Interface substitutions in a minibinder against FabZ

The target is 3-hydroxyacyl-[acyl-carrier-protein] dehydratase FabZ from Alphaproteobacteria, an enzyme of fatty acid synthesis. The site comprises an exposed strand edge, the start of a neighbouring helix and nearby loops.

Target sequence: MTKPGEHEASANLSAILEAIPHRYPFLLIDRITEYVAYEHAVMLKNVTINEGFFQGHFPEHPVMPGVLVVEAMAQAAGVFAVRSIGKEGQDHIVYLMGLDSVRFRRPVVPGDQLWIRVEKQRIRENVWRVGATAEVDGERAAEAVLTAMIRHRDQWTEDG

Starting binder, 78 residues: MSARELLERAIERHREEIERAAREEGVDIEEVLRLLRILLRGEDGDVSIKGSPRFFEKFFKIAKNILLDALAEVARER

In silico complex, binder last:
């Protein structure tokens, strides 16, 4: 029996796809490698030369834009939160509501493996404050604190 | 012209769009511009911004468009 936080690759991808709505070419998380509900998760993104934003980046050596690194961290936080509340595949939507303490420590380049750790800091109702870090080769590449809101699609009102 | 200078020009070309988004949300325009530069240039920063999901969706869309605009200009100058 596979413990939480350790998954076969195909099972991890399915869990990601059911937790967040992002799809090709903007799904930025490849695998969940560690997971403890309501505590933390670790996820992997393989950074390849074929990423859409690297087209045309010859003159100055390709570097993953910081905005995309933060977006990957936000996707990781979303997967972590939805999976923690046990609502994968149940049309929960994760919305970003805050971004604090954003820092970049080294460039992220094609060929890197970006290891993203997300950790709960606070939960109030359906709002999660999550600390996020991203590492390459054991070195800190980025960090941020994210505030996200989780809503079930069927709880959304139709009045405009 | 350097990639950095082209990025700043691209930021200026989209400045009104970012300022409008910030104003509509009631967030500090200077903090939004600071975050934009941190994300696009990869600089260290200690910026705190809270907003609606709609604001952040707009912000990241605009930031990505600025990035693409700047990269297209770099390609044309080669």
């Amino acid at each position: 029996m596979t413990k939480p936080g350790e998954h076969e690759a195909s099972a991890n991808l399915s869990a990601i796809l059911e937790a967040i709505p992002h799809r090709y070419p903007f799904l930025l998380i490849d695998r969940i490698t560690e997971y403890v509900a309501y505590e933390h998760a670790v996820m992997l993104k393989n950074v390849t030369i074929n990423e859409g934003f690297f087209q045309g980046h010859f003159p100055e050596h390709p570097v993953m834009p910081g905005v995309l690194v933060v977006e990957a961290m936000a996707q990781a936080a979303g997967v972590f939160a939805v999976r923690s509340i046990g609502k994968e595949g149940q049309d929960h939507i994760v919305y970003l509501m805050g971004l604090d303490s954003v820092r970049f420590r080294r460039p992220v380049v094609p060929g890197d493996q970006l290891w993203i750790r997300v950790e709960k800091q606070r939960i109030r109702e359906n709002v999660w404050r999550v600390g996020a870090t991203a590492e390459v080769d054991g070195e800190r590449a980025a960090e941020a604190v994210l505030t996200a809101m989780i809503r079930h699609r069927d709880q959304w009102t139709e009045d405009g | 012209m350097s990639a950095r200078e082209l990025l700043e020009r691209a930021i200026e070309r989209h400045r009104e769009e970012i300022e409008r988004a910030a104003r509509e949300e009631g967030v500090d325009i200077e903090e939004v511009l600071r975050l934009l530069r941190i994300l696009l240039r990869g600089e260290d920063g200690d910026v705190s911004i809270k907003g609606s999901p709609r604001f952040f969706e707009k912000f990241f869309k605009i930031a990505k468009n600025i990035l693409l605009d700047a990269l297209a200009e770099v390609a044309r100058e080669r």

All structures and outcomes here are computed predictions, untested by experiment.

In the starting model, the binder's short strand pairs with the target's backbone between M97 and S101. Binder helices 2 and 3 place I38, L39, F56 and F60 on a nonpolar surface that includes target V67, V70, L96, V102 and F104.

Round 1. Should the binder carry L to Y at position 39, L to M at position 68 and R to K at position 78, its predicted affinity falls sharply. In helix 2, binder L39 packs against target V67, V70 and F104 while its backbone hydrogen-bonds to G66 and V67. Binder L68 has no steady contact, and R78 rests on target P59. The variant cannot be placed reliably, so crowding by the larger, more polar tyrosine is only an inference. The starting design remains the baseline.

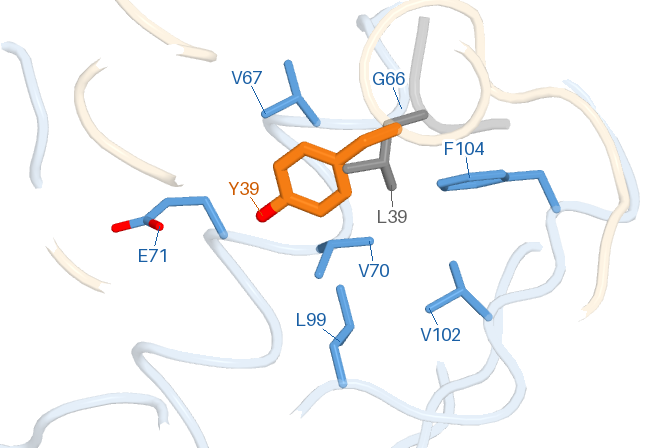
L to Y at position 39 near target V67, V70 and F104, with the old side chain gray, the new one orange and target residues blue. These views use one predicted model apiece and draw its polar contacts as dashes; the discussion ignores those that don't recur across predictions.

Round 2. When it comes to L to F at position 35, K to Q at position 64 and L to H at position 67, modelled binding gets worse. In helix 3, binder K64 lies against target L68 and forms a salt bridge with target E71, whereas neutral glutamine only grazes target F26. Binder F35 and H67 keep their old partners and add target V102 and H57, respectively. The added contacts apparently do not compensate, and the baseline stands.

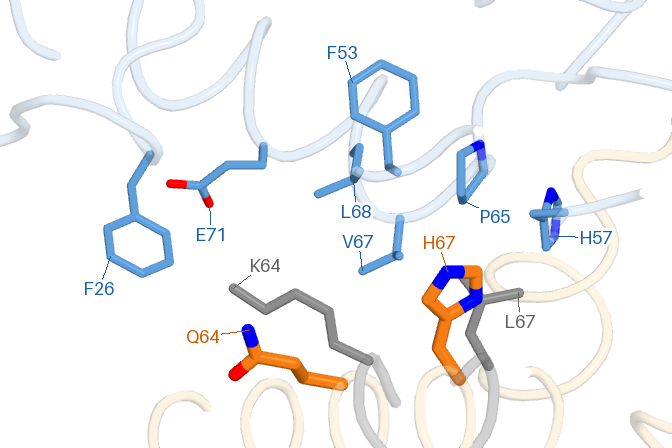
L to H at position 67 and K to Q at position 64, with target H57, P65, L68 and E71.

Round 3. After L to H at position 39, D to W at position 46 and R to I at position 78, the binder shows a predicted loss in affinity, and the baseline is retained. Binder H39 hydrogen-bonds to the target's G66 backbone but leaves V67, V70 and F104 for P65, suggesting that a polar ring suits this patch poorly. Binder W46 trades a hydrogen bond to target S101 for packing against S101 and R103, and I78 loses target P59.

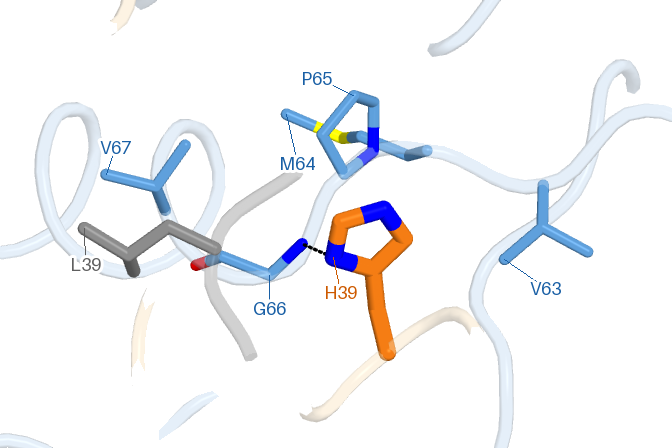
L to H at position 39 beside target P65, G66 and V67, with the old binder overlaid on the new pose.

Round 4. The variant with I to L at position 38, F to L at position 60 and K to R at position 64 is expected to bind more weakly than the baseline and is dropped. Binder F60 reaches from helix 3 to target V67, V70 and L96, while the smaller leucine only skims the surface. Binder L38 keeps target V102 but loses F104, and R64 keeps the salt bridge but loses target L68. Thinner nonpolar packing is a plausible shared cause.

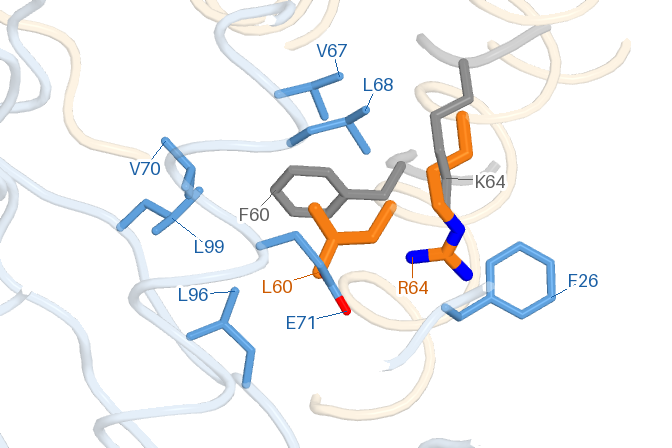
F to L at position 60 and K to R at position 64, with target V67, L68, V70, E71 and L96.

Round 5. Together, L to M at position 35, I to P at position 38 and V to A at position 47 count as a predicted loser for binding, leaving the baseline unchanged. Binder M35 still meets target L99, but P38 gives up most of the contact with target V102 and F104. Proline also lacks an amide hydrogen and may disturb helix 2. In the binder's strand, A47 loses the backbone hydrogen bond to target S101.

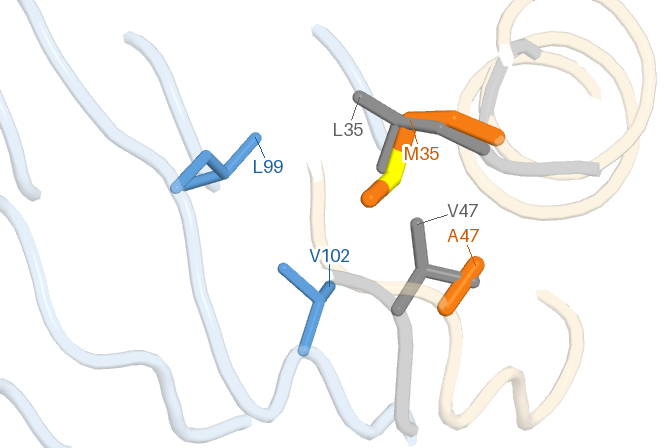
V to A at position 47 and L to M at position 35, with target L99 and V102.

Round 6. Should the binder carry A to E at position 3, V to A at position 47 and I to V at position 49, its predicted affinity rises, and this variant becomes the baseline. In helix 1, binder E3 reaches target F58, where alanine had no lasting contact. Binder V49 preserves the backbone bond to target L99, while A47 again loosens its hold on target S101. The longer reach at position 3 may explain the gain, although it is not isolated.

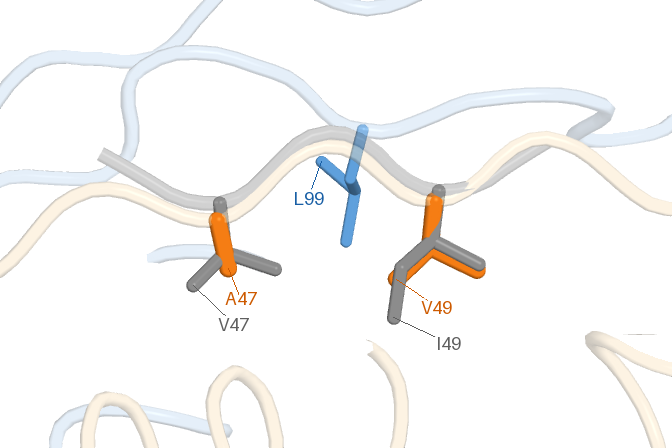
I to V at position 49 and V to A at position 47, with target L99.

Round 7. With G to S at position 45, D to L at position 46 and F to V at position 60, computed binding gets worse, so none is kept. Binder V60 loses the ring's contacts with target V67, L96 and L99, probably because it is too short. Binder loop residue D46 forms a salt bridge with target R103 in this baseline, which leucine replaces with packing alone. Position 45 stays marginal to the interface.

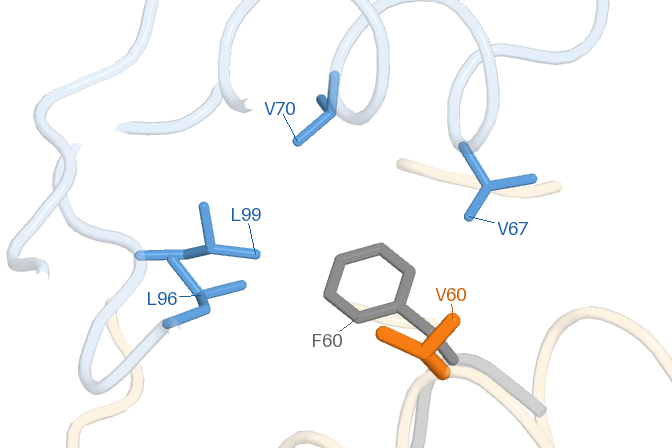
F to V at position 60, with target V67, V70, L96 and L99.

Round 8. After L to D at position 39, D to Y at position 46 and V to I at position 49, the binder shows lower modelled affinity than the baseline, which stays. The pose shifts, and binder D39 loses the backbone bonds to target G66 and V67 and nearly all of leucine's packing. The cost of burying a carboxylate among nonpolar groups is a likely reason. Binder Y46 hydrogen-bonds to target R103 in place of the salt bridge, and I49 still pairs with target L99.

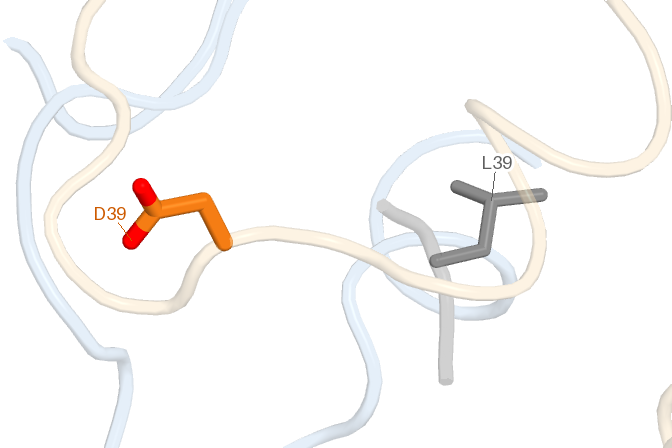
L to D at position 39, with the old binder overlaid on the new pose and no target residue near enough to draw.

Round 9. The variant with A to D at position 47, S to F at position 52 and F to Y at position 56 is expected to bind far more weakly and is discarded. In the baseline, binder F56 in helix 3 covers target L96 through L99, while A47 and S52 only brush that strand. No dependable pose emerges, so the contacts cannot distinguish between added charge, added bulk and a possibly buried hydroxyl.

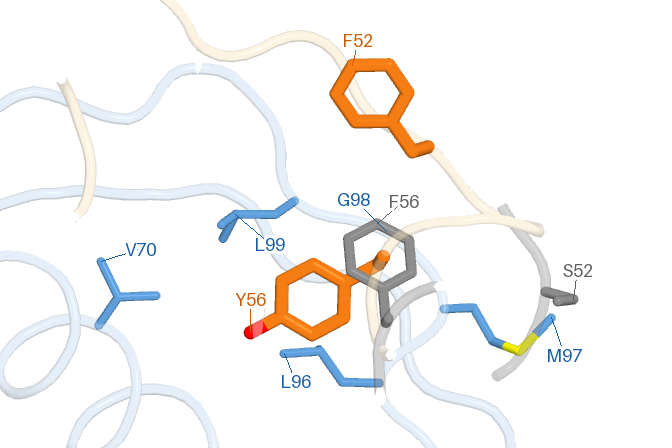
F to Y at position 56 and S to F at position 52, with target V70 and L96 through L99.

Round 10. The combination of E to Y at position 3, L to F at position 39 and S to V at position 48 is a heavy loser in predicted binding, and the baseline holds. Binder F39 keeps leucine's contacts and adds target L99, but binder L35 loses L99 and I38 loses target V102, so the ring may displace its neighbours. Binder V48 cannot make serine's hydrogen bond to target D100, and Y3 moves from target F58 to H57 and H61. Any of these could contribute.

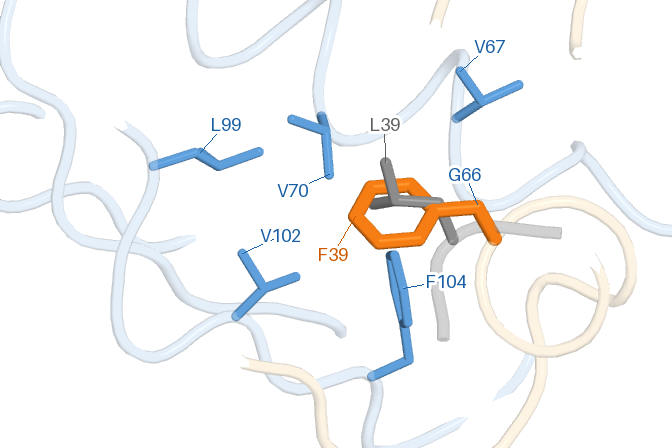
L to F at position 39, with target V67, V70, L99, V102 and F104.

Round 11. Should the binder carry I to L at position 38, D to E at position 46 and L to E at position 71, its computed affinity rises, giving a new baseline. Binder L38 here holds both target V102 and F104. Binder E46 exchanges the salt bridge with target R103 for a hydrogen bond to S101 and packing against both, and binder E71 meets target G56 as leucine did. Binder A47 gains a backbone bond to target V102, so better strand pairing may contribute.

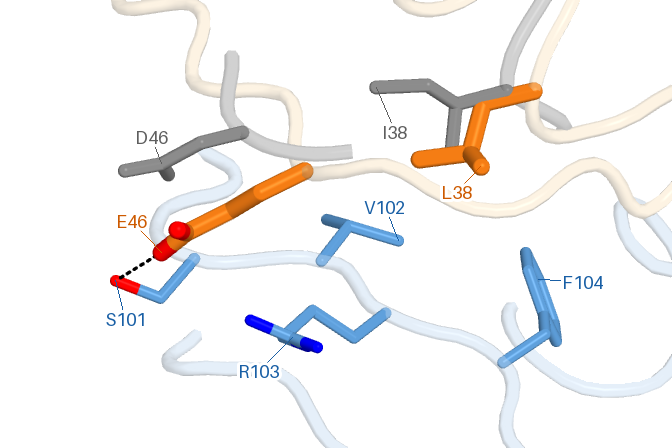
D to E at position 46 and I to L at position 38, with target S101 through F104.

Round 12. When it comes to V to L at position 49, K to G at position 58 and K to H at position 64, predicted binding gets better, and all three are carried forward. Binder L49 keeps the backbone bond to target L99, position 58 stays out of contact, and H64 loses the salt bridge to target E71. These contacts do not explain the gain, but they suggest that the salt bridge is dispensable.

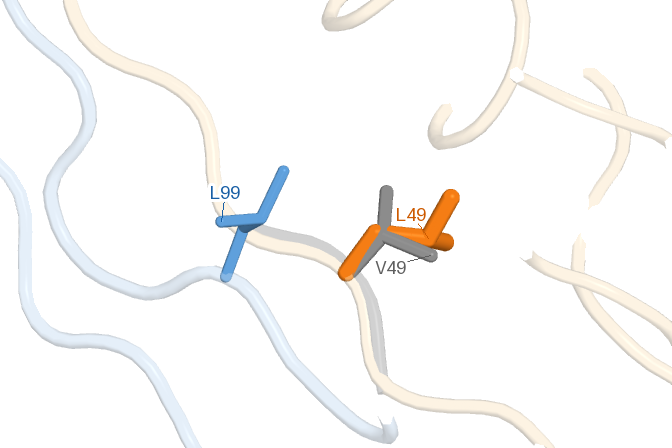
V to L at position 49, with target L99.

Round 13. After L to I at position 35, E to R at position 57 and E to K at position 71, the binder shows approximate parity in predicted affinity, and the baseline is kept. Binder I35 loses target V102, previously detached position 57 now grazes target Y95 and W156, and K71 moves from target G56 to Q55. Elsewhere, target V70 loses binder L39 but gains F60. The changes appear to cancel.

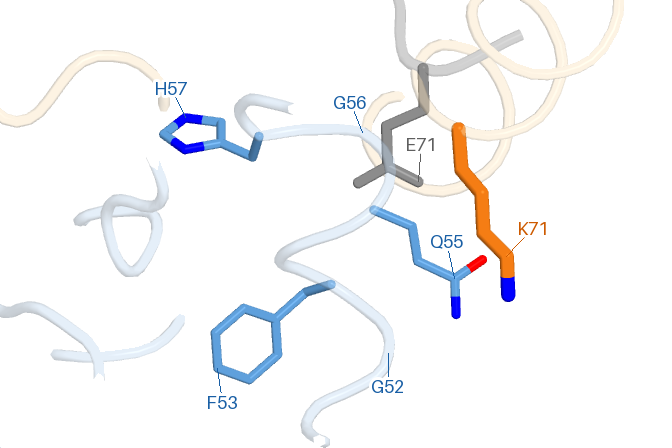
E to K at position 71 of the binder, with target Q55, G56 and H57.

Round 14. The variant with V to I at position 27, G to I at position 42 and L to D at position 68 is expected to bind more strongly and becomes the baseline. Neither the two loop positions nor position 68 in helix 3 contacts the target steadily, before or after. The effect may be indirect: binder R41 now rests on target F104, while F60 packs against target E71 and H64 hydrogen-bonds to it.

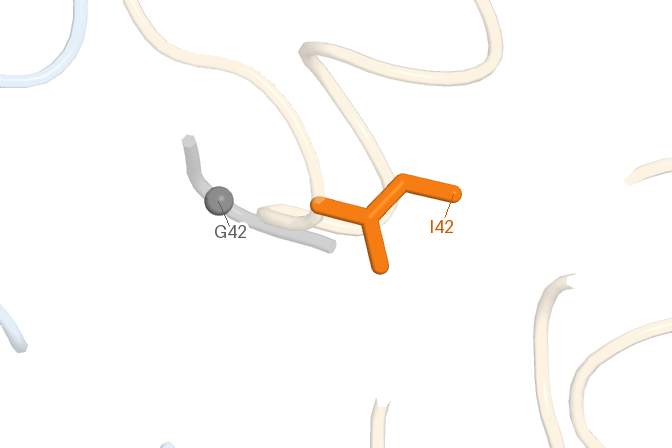
G to I at position 42, with the old binder overlaid on the new pose and no target residue near enough to draw.

Round 15. Taken together, E to M at position 3, F to M at position 56 and F to M at position 60 rate as a loser for modelled binding and are not adopted. Binder M3 keeps target F58 but loses glutamate's packing and hydrogen bond with target H61. Binder M56 retains its partners, whereas M60 makes only glancing contacts, and the bond from H64 to target E71 disappears. A flexible chain seems to fill position 60 less well than a broad ring.

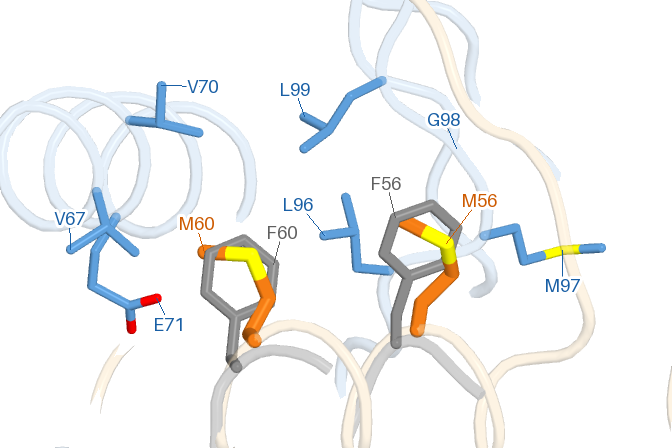
F to M at positions 56 and 60, with target V67, V70, E71 and L96 through L99.

Round 16. Should the binder carry E to L at position 3, A to G at position 47 and V to A at position 74, its predicted affinity falls, and the baseline stands. Binder L3 loses target H61, nearby L7 loses target F58, and the shorter A74 in helix 3 no longer reaches target P59. Binder G47 keeps its backbone bonds to target S101 and V102, although glycine may make the strand less stable.

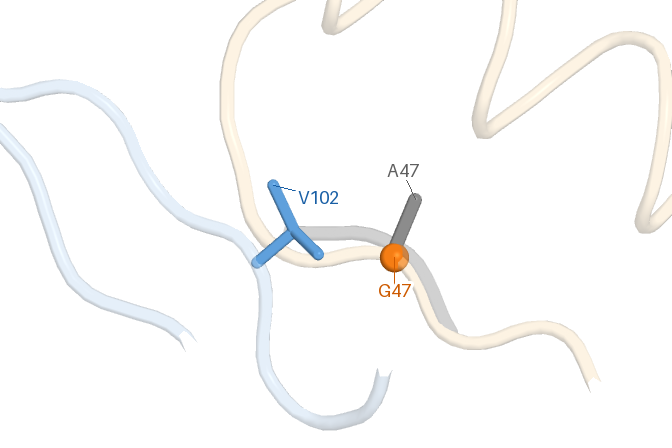
A to G at position 47, with target V102.

The best design is that of round 14, with far better predicted binding than the start. It carries the substitutions of rounds 6, 11, 12 and 14, with leucine superseding valine at position 49.

Final sequence: MSERELLERAIERHREEIERAAREEGIDIEEVLRLLRLLLRIEDGEASLKGSPRFFEGFFKIAHNILDDAEAEVARER

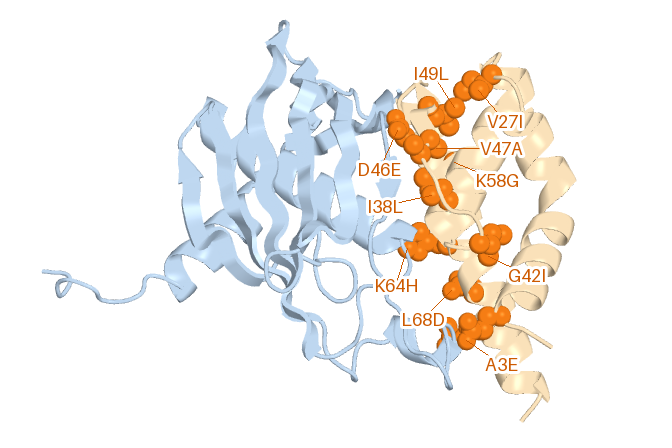
The final complex, with the target pale blue, the binder pale orange and side chains that differ from the start as orange spheres.

The predictions favor a nonpolar core beside a paired strand, although grouped substitutions make each positional preference an inference. The core uses leucine at binder position 39 against target V67, V70 and F104, aliphatic residues at positions 35 and 38 near target V102, and phenylalanines at positions 56 and 60 over target L96 and L99. Binder positions 47, 49 and 51 bond through their backbones to the target strand, with alanine, leucine and glycine in the best design.

At the rim, the models favor glutamate at binder position 3 for target F58 and H61, glutamate at position 46 for target S101 and R103, serine at position 48 beside target D100, and valine at position 74 for target P59. Histidine at position 64 suffices opposite target E71. The predictions argue against polar or aromatic residues at position 39, smaller or more flexible side chains at position 60, proline at position 38, and hydrophobic or aromatic replacements for the acids at positions 3 and 46.